A minibinder against a DUF1223 domain-containing protein from Burkholderiales

The binder covers an exposed strand of the DUF1223 domain-containing protein, along with the loops and helices around it, which present arginines, aromatic rings and a pair of serines. The starting design, 63 residues long, pairs its first strand with that target strand and lays its first helix alongside. All structures and outcomes here come from computation, with nothing measured by experiment.

Target sequence: MKKLLLGGALALAAQSAWALGCSATSGAQTVALVELYTSEGCSSCPPADAFLASRRSAGLHAGQAVLLALHVDYWNYIGWTDPFSRKAFTERQRWLSDLAHTRTIYTPEFFVAGKELRNWEGGLNAAVARINAMPARAGIAIKLDAPAAAGLPVRIDAQGPPGAALHVALIQQSATSKVTAGENGGRTLKHAFVVRDWLAPTVLGKDGKASLARWLTLPPGATPDTMGVSAFVQTDQGDVLQALTLNACPAQAAKTL

Starting binder sequence: NDDDLFDMVRREVEKFLEDNPGLKAYLRPFRDDDDKKFIVRVIIKDEDDREVYDFKVKFDLDD

The predicted pose of the binder on its target:
């Protein structure tokens, strides 16, 4: 009498796109947070950008890794102002470096679950697999309503150790930029998983919980079908306890609003 | 290899920074295939975000 045909994991993955809006909930294993610090003003950065962009088609799924590209601002004064750059991303890179007791930061630089990965081209898959083998120490649920006009409504619930922080980022899945000056002058650069906004962190309370509901403003020129939301829980010691990413609902629904 | 050369430069910059609190460094490795060099640009800034040093460390790649 057991109906096992409903236990197919593949059916559950397909169903997440058809709920009332888009939703996802983190699982029992830790998803690796992968952060690339990069710049359009950095001539050694395009190969790292391309590497990051290729990870999904190379089989690194969203259930294994959340992928982020963070554009730093410290090359902006040497010939090209990177339109994706934010001082806050440089400050985060410095913070991660300070936790590792270093005062040098560089581009391109990878972090996996808050730890620098020097040999990213050969070492990323193994680093992700090590994180995925660990039981999650936090939980995250993301609910996205259909995009409207200039915004993306998001609700996020997190649980974990009290005092850890919930971080939320608006991600543009792909972007193209014509660079007219500086080290990459005359090139058209392609980016993936570009962080376009980063919310103030929400600290988990004494009950080990945090909730937020926000209206994320889409950046100029972005369409809802190119966007997504990534969230993660990180301690003040830099440990990433869980991560989750969710693409926005289909643009067709957004355009009919 | 290029990672070893970069790490060598980074360690020397870190040593310098140990003796100079308040300074911070920004490194950019790159390869110049035409001149067959590996280059690390090093920019050092003070607490006010003013550039104090800007230099390149160059390594020949045809050895």
């Amino acid at each position: 009498m057991k109906k096992l045909l409903l236990g197919g994991a593949l059916a559950l993955a397909a169903q997440s796109a058809w709920a009332l809006g888009c939703s996802a909930t983190s699982g029992a294993q830790t998803v690796a947070l992968v952060e690339l610090y990069t710049s359009e003003g950095c001539s050694s950065c395009p190969p790292a950008d391309a590497f990051l962009a290729s990870r999904r088609s190379a089989g690194l799924h969203a259930g294994q890794a959340v992928l982020l590209a963070l554009h730093v601002d410290y090359w902006n004064y040497i010939g090209w102002t990177d339109p994706f750059s934010r001082k806050a991303f440089t400050e985060r890179q410095r913070w991660l470096s300070d936790l590792a007791h270093t005062r040098t930061i560089y581009t391109p630089e990878f972090f996996v679950a808050g730890k620098e990965l020097r040999n990213w081209e050969g070492g990323l898959n193994a680093a992700v697999a090590r994180i995925n083998a660990m039981p999650a120490r936090a939980g995250i649920a993301i609910k996205l309503d259909a995009p409207a006009a200039a915004g993306l409504p998001v609700r996020i619930d997190a649980q974990g150790p009290p005092g850890a922080a919930l971080h939320v980022a608006l991600i543009q899945q792909s972007a193209t930029s014509k660079v007219t000056a500086g080290e990459n002058g005359g090139r058209t650069l392609k980016h993936a998983f570009v962080v376009r906004d980063w919310l103030a962190p929400t600290v988990l309370g004494k009950d080990g919980k945090a909730s937020l509901a926000r209206w994320l403003t889409l950046p100029p020129g972005a369409t809802p079908d190119t966007m997504g939301v990534s969230a993660f829980v990180q301690t003040d010691q830099g440990d990433v306890l869980q991560a989750l990413t969710l693409n926005a609902c289909p643009a067709q629904a957004a355009k009919t609003l | 290899n290029d990672d070893d050369l970069f790490d060598m430069v980074r360690r020397e910059v870190e040593k310098f920074l140990e003796d100079n609190p308040g300074l911070k460094a920004y490194l950019r490795p790159f390869r110049d295939d035409d001149d067959k060099k590996f280059i690390v640009r090093v920019i050092i800034k003070d607490e006010d975000d003013r550039e104090v040093y800007d230099f390149k460390v160059k390594f020949d790649l045809d050895d």

1. Ala25Arg replaces a first-strand alanine whose backbone hydrogen-bonds to target Arg103 and Ile105. The variant's predicted affinity is far lower than the starting design's. No reliable binding arrangement emerges, perhaps because a long side chain cannot fit where the strands meet.

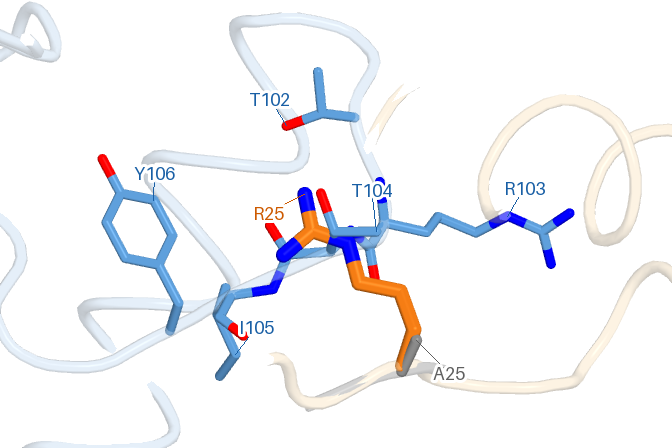
Ala25Arg laid onto the earlier design's pose near target Arg103, Thr104 and Ile105, with the old side chain gray, the new one orange and target residues blue. Dashes in these pictures mark polar contacts in a single prediction; the discussion ignores those that don't recur across predictions.

2. Ile43Trp changes a second-strand residue resting against target Trp75. Should the binder carry it, affinity is expected to hold roughly steady. The tryptophan also reaches target Tyr74 and Tyr77, but binder Glu51 loses its hydrogen bond to Tyr77, possibly cancelling the gain. Ile43 stays.

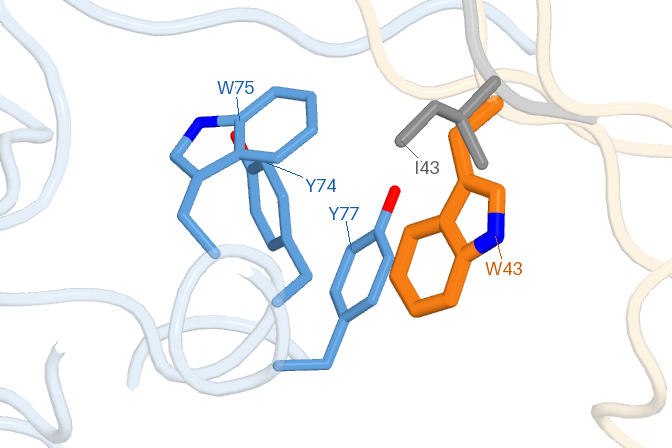
Ile43Trp beside target Tyr74, Trp75 and Tyr77.

3. Leu27Val shortens a residue that touches target Thr104 and pairs with the backbone of Ile105 and Thr107. In the modelled complex, the variant binds less favorably than the starting design. Valine keeps those contacts, but binder Arg10 loses its hydrogen bonds to Thr104, suggesting that leucine helps position the helix.

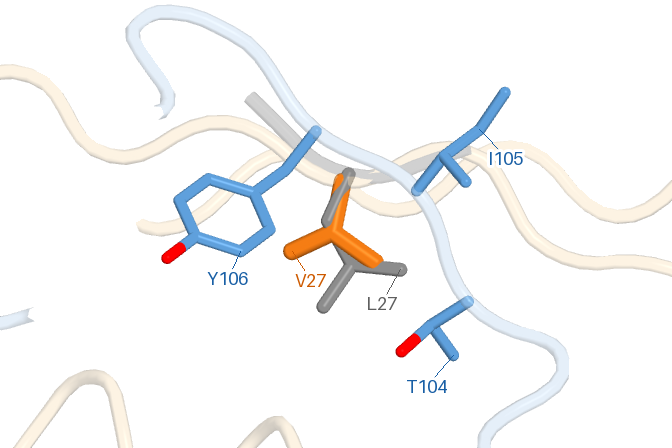
Leu27Val beside target Thr104, Ile105 and Tyr106.

4. Glu14Lys comes with Lys45Val. Helix residue Glu14 hydrogen-bonds to target Thr104 and the backbone of Arg103 and Thr104, while second-strand Lys45 grazes target Tyr77. Together the replacements sharply lower predicted affinity. Lys14 only brushes target Thr102, and Val45 makes no lasting contact. Losing the carboxylate's hydrogen bonds is a likely cause, though neither change is tested alone.

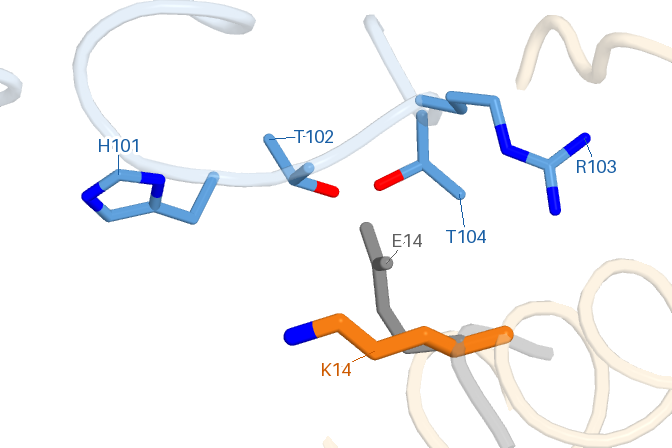
Glu14Lys beside target Thr102, Arg103 and Thr104.

5. Arg28Glu reverses the charge of a first-strand residue that lies against target Cys42 and Trp75 and forms a salt bridge with Glu183. Predicted affinity is higher than the starting design's. Glutamate keeps the packing and hydrogen-bonds to the backbone of target Ser43 and Ser44 and to the Ser44 hydroxyl, which apparently outweighs repulsion from Glu183. This becomes the best design so far.

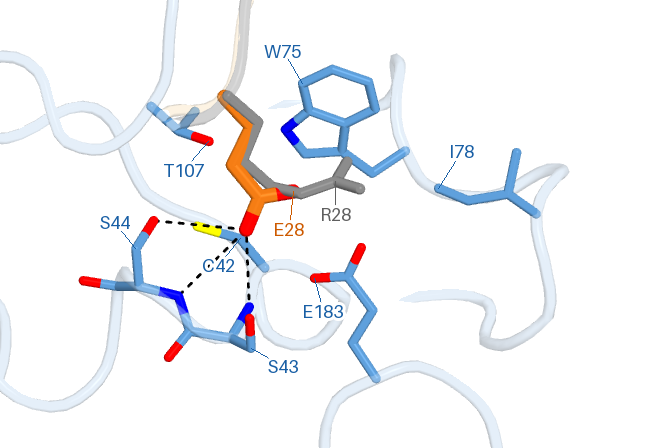
Arg28Glu among target Cys42, Ser43, Ser44, Trp75 and Glu183.

6. Ala25Ser adds a hydroxyl to a residue whose backbone pairs with target Ile105. With it, affinity is expected to fall below that of the best design so far. The pairing survives, but binder Arg10 loses its hydrogen bonds to target Thr104 and its contact with Tyr106. Even a small polar addition may disturb this spot.

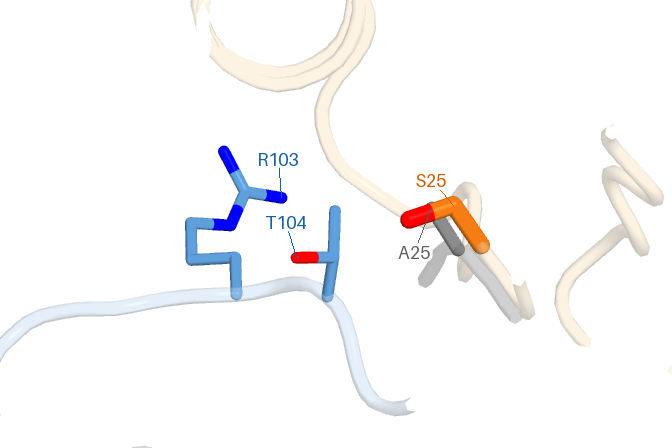
Ala25Ser beside target Arg103 and Thr104.

7. Phe6Ile and Asp7Glu alter the helix, where Phe6 lies against target Tyr106 and Arg118, and Asp7 forms a salt bridge with Arg118. As modelled, the variant binds far less favorably than the best design so far. Glu7 keeps the bridge, whereas Ile6 has no stable contact and binder Arg10 loses its hydrogen bonds to target Thr104. The missing ring is the likelier cause, although the two effects are not separated.

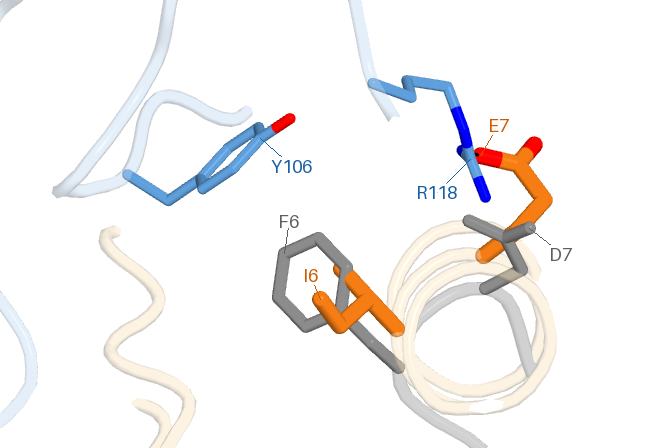
Phe6Ile and Asp7Glu beside target Tyr106 and Arg118.

8. Asp3Trp replaces the helix's other salt-bridge partner for target Arg118. This replacement raises predicted affinity. Tryptophan spreads over target Tyr106, Arg118 and Asn119 and hydrogen-bonds to the Arg118 backbone. Covering that surface is probably worth more than a second charge pair, and Trp3 is carried forward.

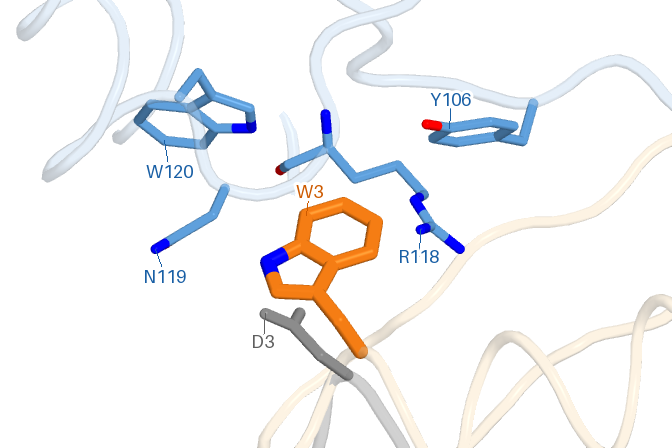
Asp3Trp beside target Tyr106, Arg118 and Asn119.

9. Asp7Tyr and Glu14Arg replace two helix acids, the first paired with target Arg118 and the second hydrogen-bonded to Arg103 and Thr104. Computed affinity is far lower than for the best design so far. The binder shifts, Tyr7 touches Arg118 without a salt bridge, and Arg14 keeps only hydrogen bonding to Thr104. Either change could be responsible, but as in variant 4, a basic residue at position 14 seems a poor substitute for glutamate.

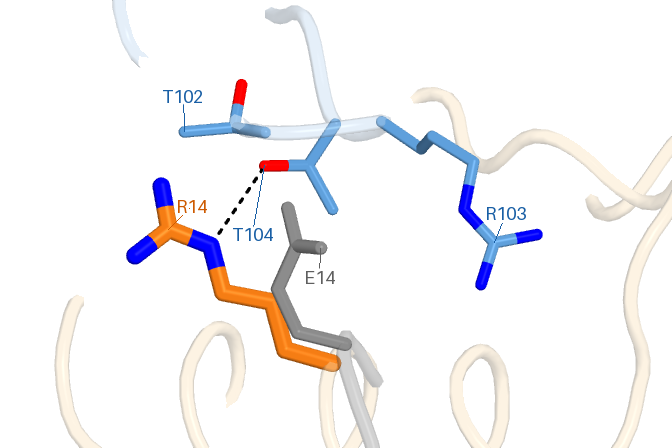
Glu14Arg beside target Thr102, Arg103 and Thr104.

10. Leu27Gln puts an amide in place of the leucine against target Thr104. Should the binder carry it, affinity is predicted to fall steeply. Strand pairing persists, but the packing against Thr104 disappears, as do binder Arg10's hydrogen bonds to that residue. The position appears to need a nonpolar side chain.

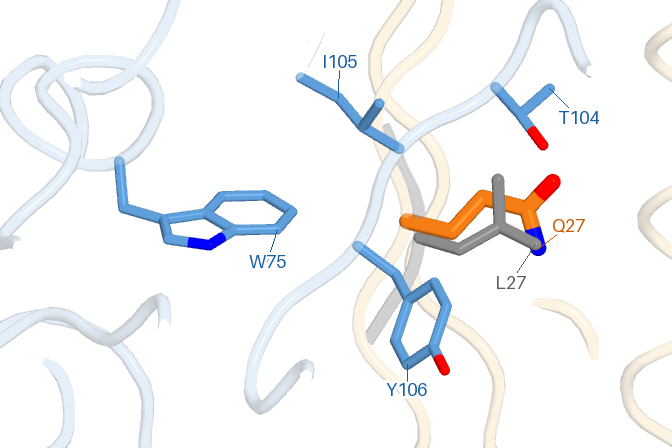
Leu27Gln beside target Thr104, Ile105 and Tyr106.

11. Arg10Ile replaces the helix arginine that hydrogen-bonds to target Thr104, leans on Tyr106 and forms a salt bridge with Glu116. In the computed complex, the variant binds less favorably than the best design so far. Isoleucine merely skims target Thr104 and Arg118, presumably lacking the reach and polar tip to span this patch.

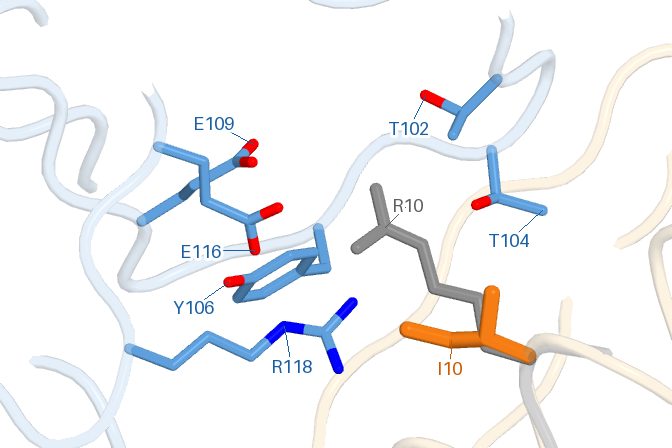
Arg10Ile among target Thr104, Tyr106, Glu116 and Arg118.

12. Leu27Phe brings a ring to the strand position touching target Thr104. The effect is a large drop in predicted affinity. Phenylalanine adds contact with target Tyr106, while binder Arg10 loses both that tyrosine and its bond to the Thr104 backbone. Taken with valine and glutamine, this suggests that leucine's shape matters as well as its hydrophobicity.

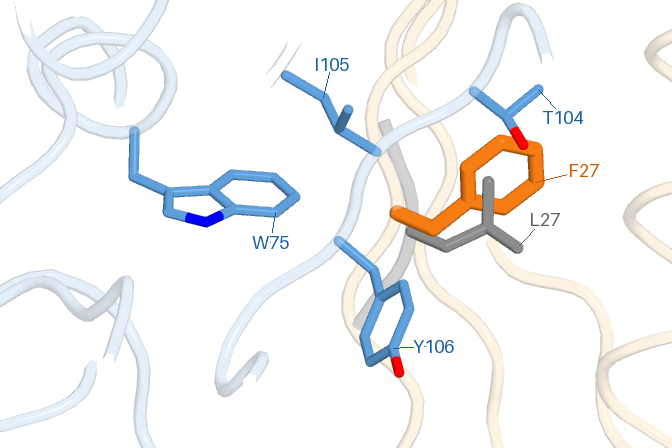
Leu27Phe beside target Trp75, Thr104 and Tyr106.

13. Leu23Ala is combined with Ala25Ser. Loop residue Leu23 bonds through its backbone to target Arg103, and Ala25 now sits lightly against Arg94 and Arg103 through Ile105. Predicted affinity is lower than for the best design so far. Ala23 keeps its bond and Ser25 makes only glancing contact, but binder Arg10 loses its bond to the target Thr104 backbone. Variant 6 suggests that the serine could account for this.

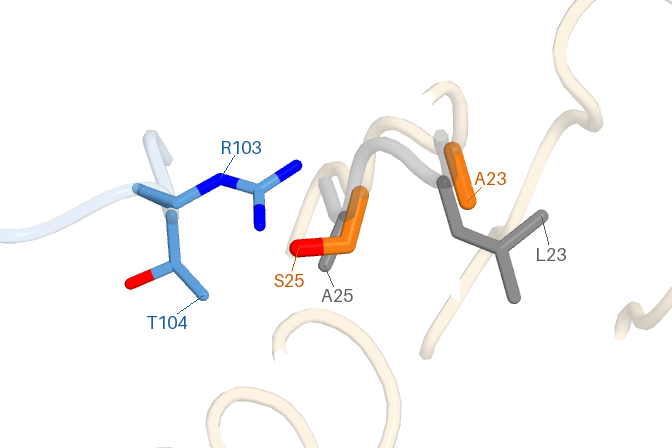
Leu23Ala and Ala25Ser beside target Arg103 and Thr104.

14. Arg41Lys changes a second-strand residue that forms a salt bridge with target Glu183. With lysine there, affinity is expected to stay about the same. The bridge remains, so either positive side chain seems to serve. Arg41 is retained.

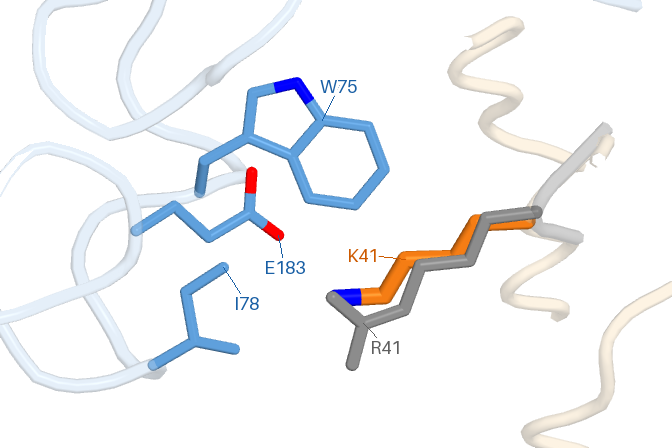
Arg41Lys beside target Trp75, Ile78 and Glu183.

15. Lys24Trp comes with Glu51Ile. First-strand Lys24 hardly reaches target Arg94, while loop residue Glu51 touches and hydrogen-bonds to target Tyr77. In the modelled complex, the variant binds more favorably than the best design so far. Trp24 settles against target Arg94, Asp98 and Arg103, and Ile51 stays on Tyr77 without the hydrogen bond. Trading a positive charge near arginines for a broad ring plausibly helps, though the credit cannot be divided. Both replacements are carried forward.

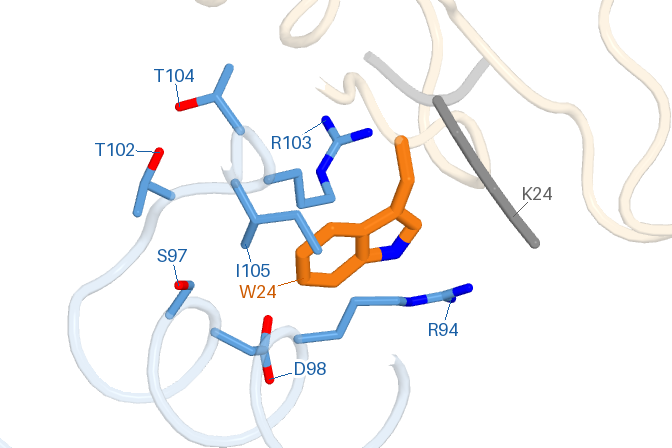
Lys24Trp beside target Arg94, Asp98 and Arg103.

16. Leu17Glu is paired with Tyr26Trp. Helix residue Leu17 touches target Arg103 and bonds to it through the backbone, while first-strand Tyr26 contacts target Tyr74, Arg94 and Ile105 and hydrogen-bonds to Arg94. The pair greatly lowers predicted affinity. Glu17 gains a salt bridge to Arg103, but it and binder Asn20 lose their backbone bonds to that arginine, and Trp26 keeps the packing without the Arg94 bond. Either set of lost hydrogen bonds may explain the drop.

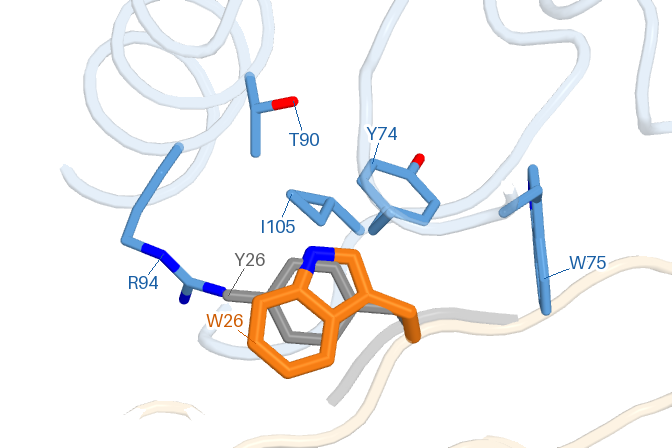
Tyr26Trp beside target Tyr74, Arg94 and Ile105.

The best design overall is variant 15, which carries Asp3Trp, Lys24Trp, Arg28Glu and Glu51Ile. Its interface is modelled with confidence, and it is predicted to bind far better than the starting design.

Final binder sequence: NDWDLFDMVRREVEKFLEDNPGLWAYLEPFRDDDDKKFIVRVIIKDEDDRIVYDFKVKFDLDD

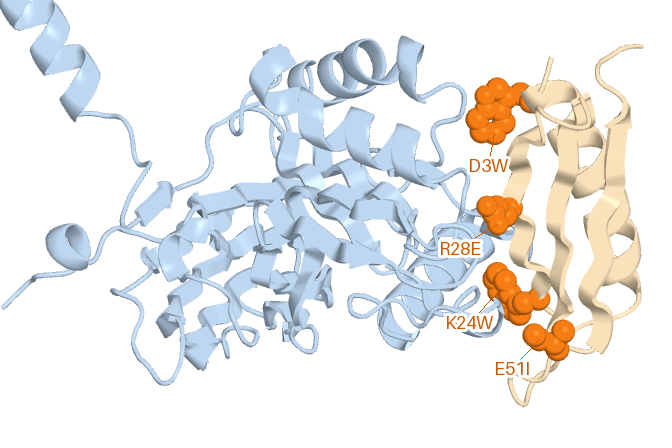
The final complex, with the target pale blue, the binder pale orange and side chains that differ from the start as orange spheres.

The predictions favor a binder strand paired with target Arg103, Ile105 and Thr107, with a small alanine at binder position 25 and leucine at 27. At one end, binder Glu28 accepts hydrogen bonds from the target's Ser43 and Ser44 loop. On the helix, they favor a large aromatic residue at 3 over target Tyr106 and Arg118, and arginine at 10 reaching target Thr104 and Glu116. Paired replacements give less direct support for binder Phe6, Asp7, Glu14, Leu17, Trp24, Tyr26 and Ile51, while position 41 tolerates lysine and 43 tolerates tryptophan.

The predictions argue against bulk or polarity at binder position 25, a smaller, polar or aromatic residue at 27, and probably a positive charge at 14. Many disfavored variants keep their own local contacts yet loosen binder Arg10's hydrogen bonding to target Thr104, so that interaction is worth checking after any replacement.